# Editing an antibody Fv against PurS

The target is phosphoribosylformylglycinamidine synthase subunit PurS from Alphaproteobacteria: MTRILVTIKLKNGVHDPQAEAVHHALQDMGFGNVTSMTMGKQMVLDINEDDHDKAIKQAEEMCRQLLANTVLERFEAQVLL

The starting Fv, with heavy (H:) and light (L:) chains each numbered sequentially: VH: QVQLQESGPGLVKPSETLSLTCTVSGFSIKGRHWHWVRQAPGKGLEWLGVIAIDGNTYYNTPFTSRLTISVDTSKNQFSLKLSSVTAADTAVYYCARDDSQYFDHWGQGTLVTVSS VL: EIVLTQSPDFQSVTPKEKVTITCRASQSVDDDLHWYQQKPDQSPKLLIKHVSERVSGIPSRFSGSGSGTDFTLTINSLEAEDAATYYCQQDGYAQPTFGQGTKLEIK

Nothing here is measured; every structure and binding outcome is a computed prediction.

1. What is the expected binding outcome of L:A94D? Probably unchanged binding. In CDR-L3, alanine only grazes target K11, N12, V14, V71 and L72, while aspartate settles against V14. A carboxylate likely gains little from a hydrophobic neighbour. The starting design remains the parent, the running best on which each step builds.

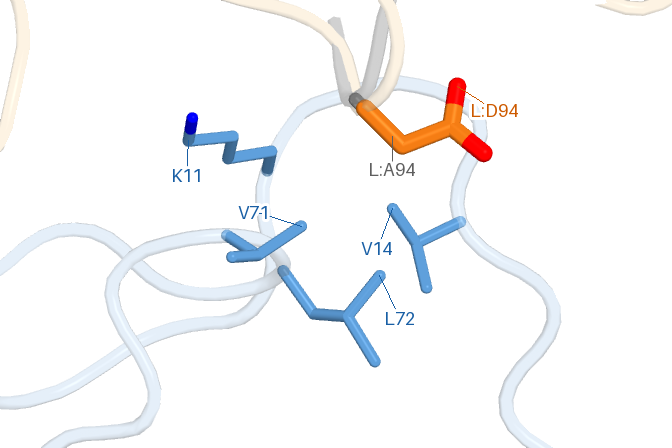
L:A94D, with the old side chain gray, the new one orange, and target K11, V14, V71 and L72 blue. These views use one predicted model apiece and draw its polar contacts as dashes; the text counts only contacts that most of the models share.

2. If L:G92E were adopted, would it be worth keeping? No, predicted binding declines, so the parent stays. This CDR-L3 glycine makes a backbone-to-backbone hydrogen bond with target N12. The glutamate variant cannot be placed reliably, so we can only suspect that a long, charged side chain fits poorly so near the target's loop.

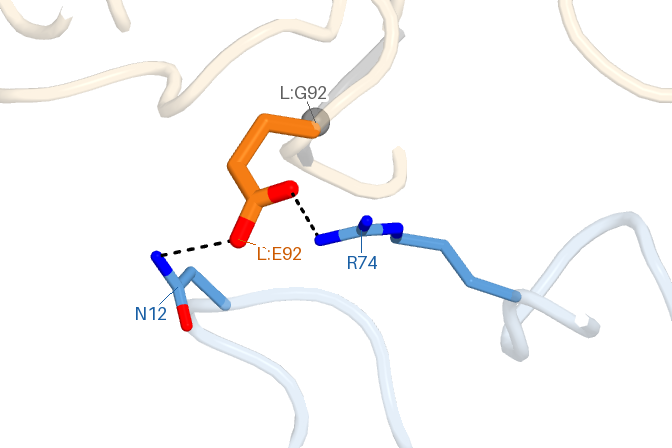
L:G92E beside target N12 and R74.

3. After H:H33N, does the binder attach better than before? Yes, it is predicted to attach better, and this becomes the parent. In CDR-H1, asparagine keeps histidine's hydrogen bond to target T70 but gives up its packing against V71. Meanwhile H:I53 gains contact with target Q65. Perhaps the smaller polar group lets the neighbouring loop settle closer.

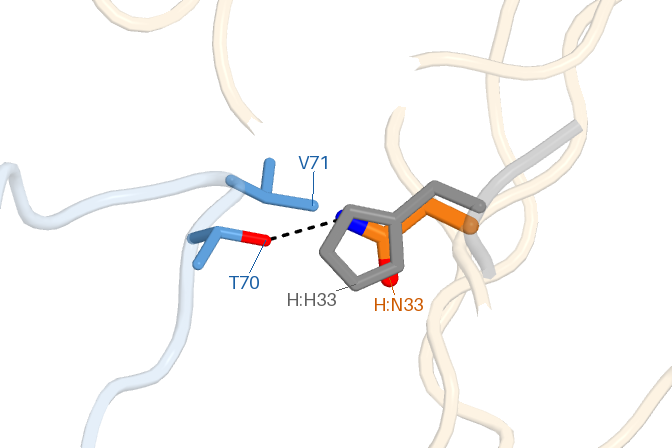
H:H33N beside target T70 and V71.

4. Should we prioritize H:V50L/H:A52W/L:Y93H when choosing binders to make? No, predicted binding falls sharply, and we keep the parent. There, H:V50 in CDR-H2 rests against target V71, H:A52 grazes it, and L:Y93 lies against target N12 and G13. The variant has no trustworthy bound arrangement. Crowding around V71 is plausible, but cannot be separated from losing the tyrosine.

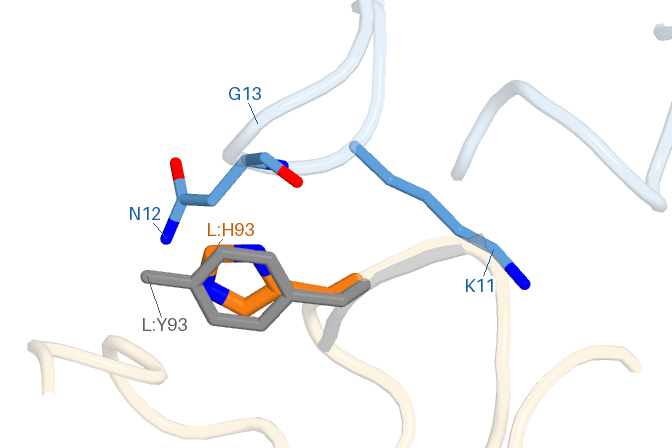
L:Y93H beside target K11, N12 and G13.

5. What should we expect from H:N33D/H:I53A/H:S100K? Probably diminished binding, so the parent stands. Aspartate preserves the hydrogen bond to target T70. In CDR-H3, lysine keeps serine's contact with target F75 and trades T70 packing for a salt bridge to E60. However, alanine loses the packing against target Q65, and L:G92 loses a hydrogen bond to target N12. These losses may outweigh the new charge pair.

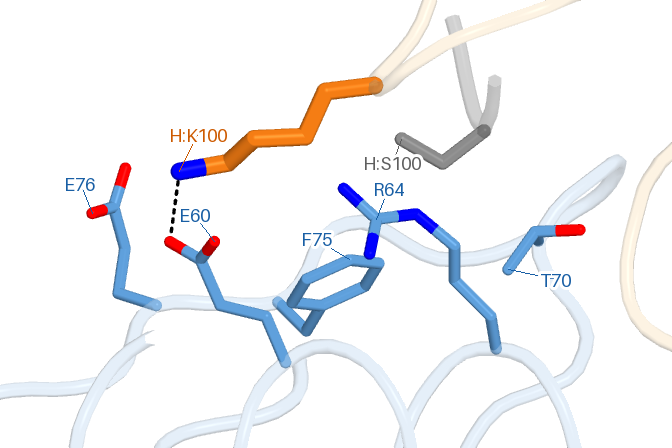
H:S100K beside target E60, R64, T70, F75 and E76.

6. Would H:I53V/L:G92A be worth keeping? Yes, predicted binding improves, and both edits carry forward. The shorter valine still reaches target Q65. Alanine retains the backbone-to-backbone bond with target N12, while another backbone hydrogen bond switches from N12 to target R74. H:S100 loses its packing against target T70. Alanine may steady CDR-L3, being less flexible than glycine, but neither edit is tested alone.

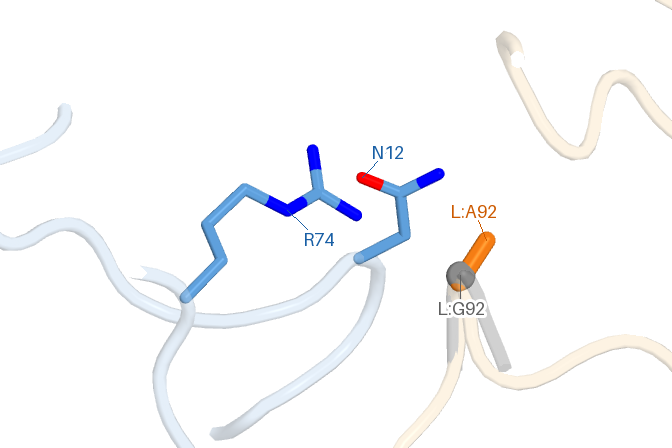
L:G92A beside target N12 and R74.

7. Can you say whether the binder attaches better after H:S100T? It is predicted to attach about as before, so the parent stays. Serine here only brushes target R64 and F75, whereas threonine, with its extra methyl group, packs against the F75 ring. That small nonpolar contact apparently adds little.

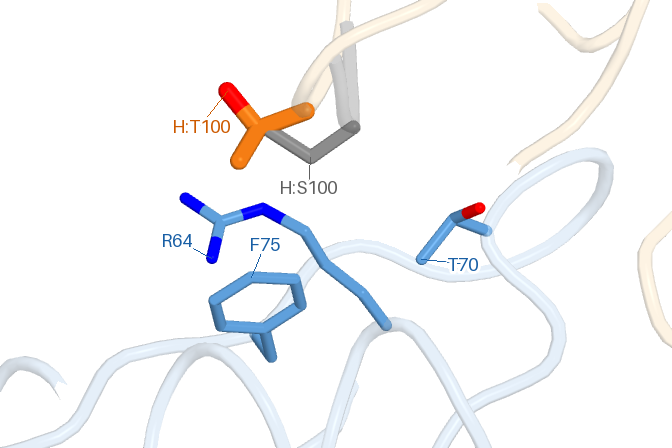
H:S100T beside target R64, T70 and F75.

8. Should H:G31K/L:D30T take priority? There is no particular reason; predicted binding is about the same, and the parent remains. Glycine in CDR-H1 skims target R64 and Q65; lysine lies against Q65, and H:S100 regains target T70. In CDR-L1, threonine forfeits aspartate's hydrogen bond to target N12 and salt bridge to R74. Gains and losses may cancel, or each may matter little.

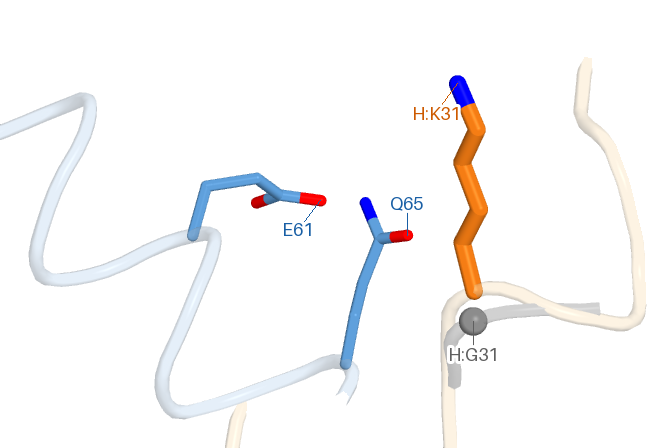
H:G31K beside target E61 and Q65.

9. What is the expected outcome of H:V50W? Probably greatly diminished binding, so valine stays. It makes a hydrophobic contact with target V71, while the tryptophan variant yields no dependable placement. Both residues are nonpolar, so size and shape are the likelier problem, consistent with the leucine-containing variant in step 4.

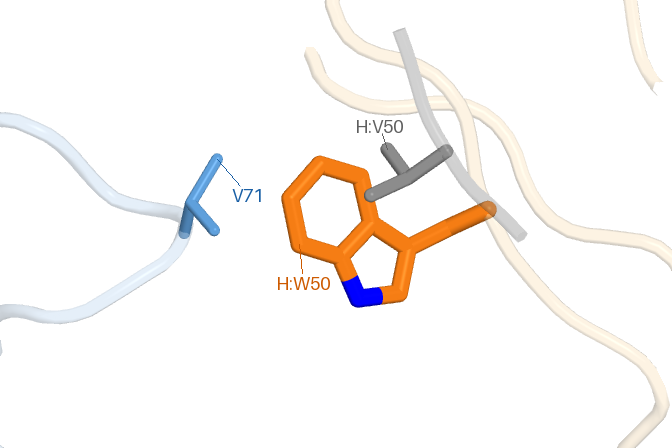
H:V50W beside target V71.

10. If H:Y58N were adopted, would we want to keep it? No, predicted binding declines steeply. The CDR-H2 tyrosine hydrogen-bonds to target N69 and covers V71 and L72; asparagine retains only V71. Elsewhere, H:V53 leaves target Q65, and L:D91 loses its hydrogen bond and salt bridge to target K11. The tyrosine, which we retain, may therefore help position both chains.

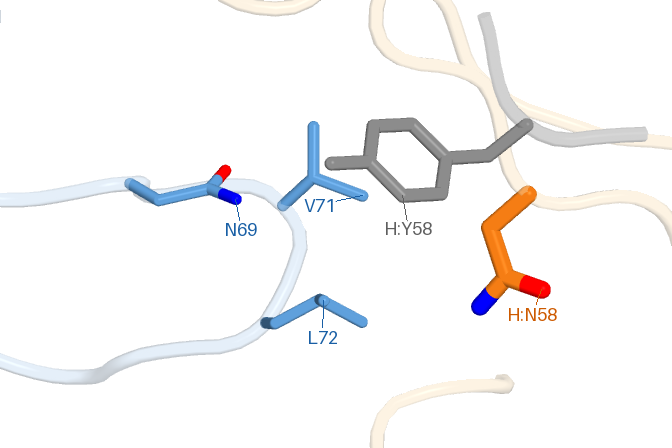
H:Y58N beside target N69, V71 and L72.

11. Does the binder attach better after H:G31A/H:V53W/L:A92K? No, it is predicted to attach far less well, and the parent stands. Its H:V53 meets target Q65, beside the light contact from H:G31, and its L:A92 backbone bonds to target N12 and R74. The variant's contacts are too uncertain to read. Lysine may share glutamate's difficulty in step 2, though the bulky tryptophan could equally be responsible.

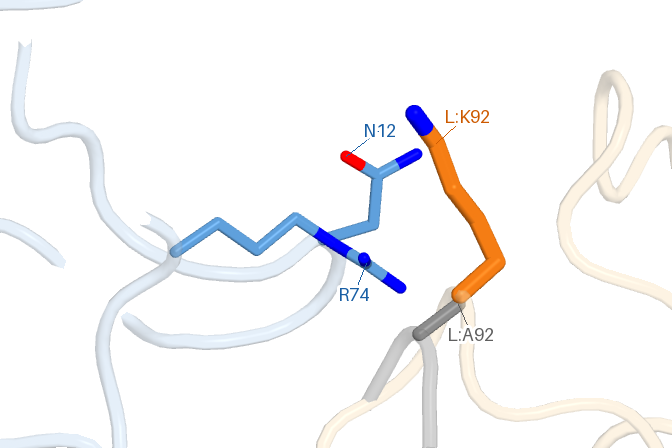
L:A92K beside target N12 and R74.

12. Should we put H:G31D/H:S100G ahead of the parent? There is no particular reason, as predicted binding hardly moves, so neither edit is kept. Aspartate turns a glancing contact with target Q65 into packing, and H:D99 gains a backbone hydrogen bond to target R64. At H:100, faint contacts shift from target R64 and F75 to K11 and T70. Added CDR-H3 flexibility might offset the gains.

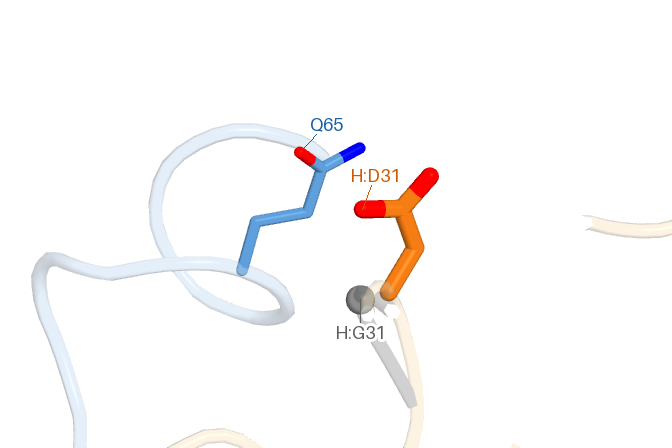
H:G31D beside target Q65.

13. What binding outcome do you expect from H:G31H/H:D54N/L:D32Y? Probably improved binding, and this becomes the parent. Unlike glycine, histidine both packs against and hydrogen-bonds to target Q65. H:N54, like the aspartate before it, only grazes target N69. In CDR-L1, tyrosine replaces a salt bridge to target R74 with packing, which suits arginine's flat charged group. H:S100 regains target T70, while L:D30 loses its bonds to target N12 and R74, and L:D91 its backbone bond to target K11. The new contacts may outweigh these losses, but no single edit can take the credit.

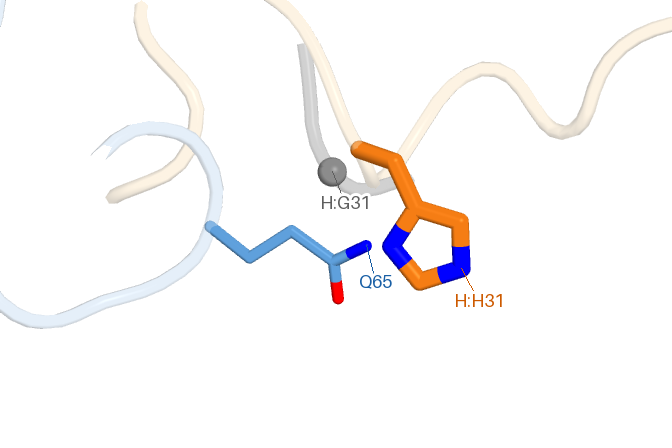
H:G31H beside target Q65.

14. Would H:H31R/H:S100T/H:F103I be worth adopting? No, predicted binding declines, and the parent stays. Arginine keeps the packing against target Q65 but exchanges the hydrogen bond for a salt bridge to E61. Threonine trades target T70 and F75 for a hydrogen bond to R64, and H:Q101 reaches target R74. Neither residue at H:103 steadily contacts the target. The lost contacts or altered support for CDR-H3 could explain the decline.

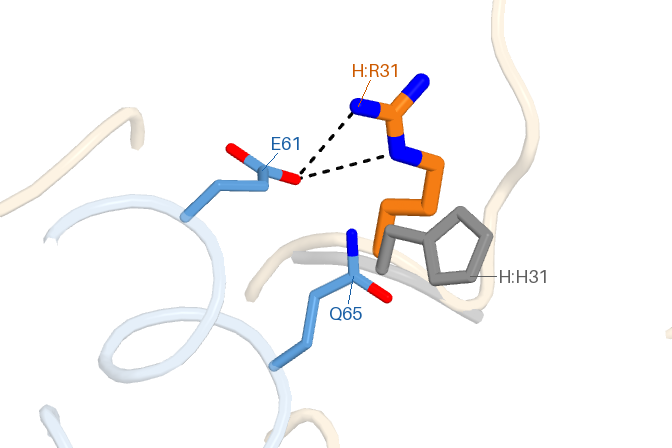
H:H31R beside target E61 and Q65.

15. Should we prioritize H:H31Q/H:V53R/H:D99F? No, predicted binding falls a long way, so we set it aside. Glutamine still lies against target Q65 but lacks histidine's hydrogen bond. Arginine extends valine's Q65 packing to target R64 and bonds to the backbone of R64, Q65 and A68, while H:N33 gains target V71. Phenylalanine in CDR-H3 touches target R64 but removes the salt bridge. Leaving that charge without its partner, close to the positive H:R32, is a plausible cause, though not an isolated one.

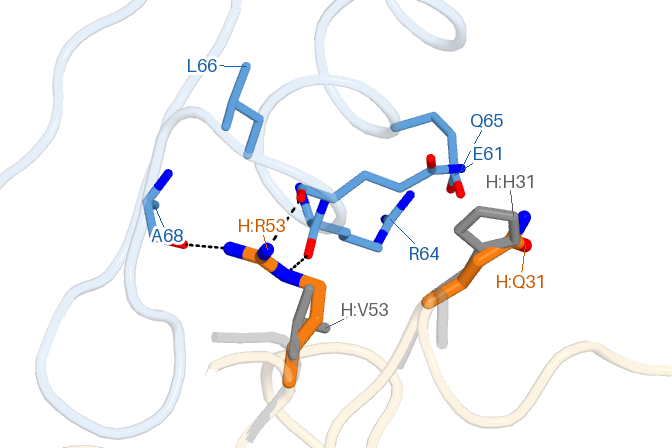
H:V53R/H:H31Q beside target E61, R64, Q65, L66 and A68.

The best design comes from step 13 and is predicted to bind far better than the start: VH: QVQLQESGPGLVKPSETLSLTCTVSGFSIKHRNWHWVRQAPGKGLEWLGVIAVNGNTYYNTPFTSRLTISVDTSKNQFSLKLSSVTAADTAVYYCARDDSQYFDHWGQGTLVTVSS VL: EIVLTQSPDFQSVTPKEKVTITCRASQSVDDYLHWYQQKPDQSPKLLIKHVSERVSGIPSRFSGSGSGTDFTLTINSLEAEDAATYYCQQDAYAQPTFGQGTKLEIK

It carries H:G31H/H:H33N/H:I53V/H:D54N/L:D32Y/L:G92A, and its interface is modelled with confidence.

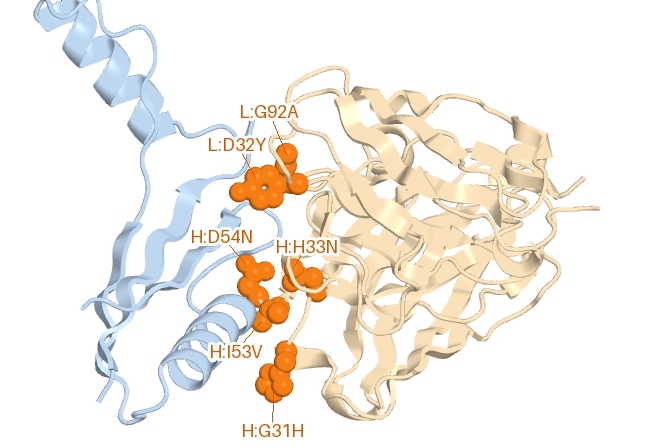
The final complex, with the target pale blue, the binder pale orange and side chains that differ from the start as orange spheres.

What, then, does PurS want from a binder? At the target's loop from N69 to L72, the predictions favor tyrosine at H:58, a compact valine at H:50 and a small hydrogen-bonding asparagine at H:33. Single edits support all three.

Along the target's helix, the favored design pairs H:R32 with E61 and H:D99 with R64, while H:H31 and H:V53 meet Q65. A small H:S100 suffices beside target T70 and F75. Target R74 receives aromatic packing from L:Y32, a salt bridge from L:D91 and a backbone bond from L:A92. That alanine also bonds to target N12, and L:Y93 covers N12 and G13.

The predictions argue against enlarging H:V50, shrinking H:Y58 or placing a long charged residue at L:92. Less certainly, they disfavor bulk at H:53 and losing the acid at H:99. Extra salt bridges do not rescue the variants that give up existing packing and hydrogen bonds.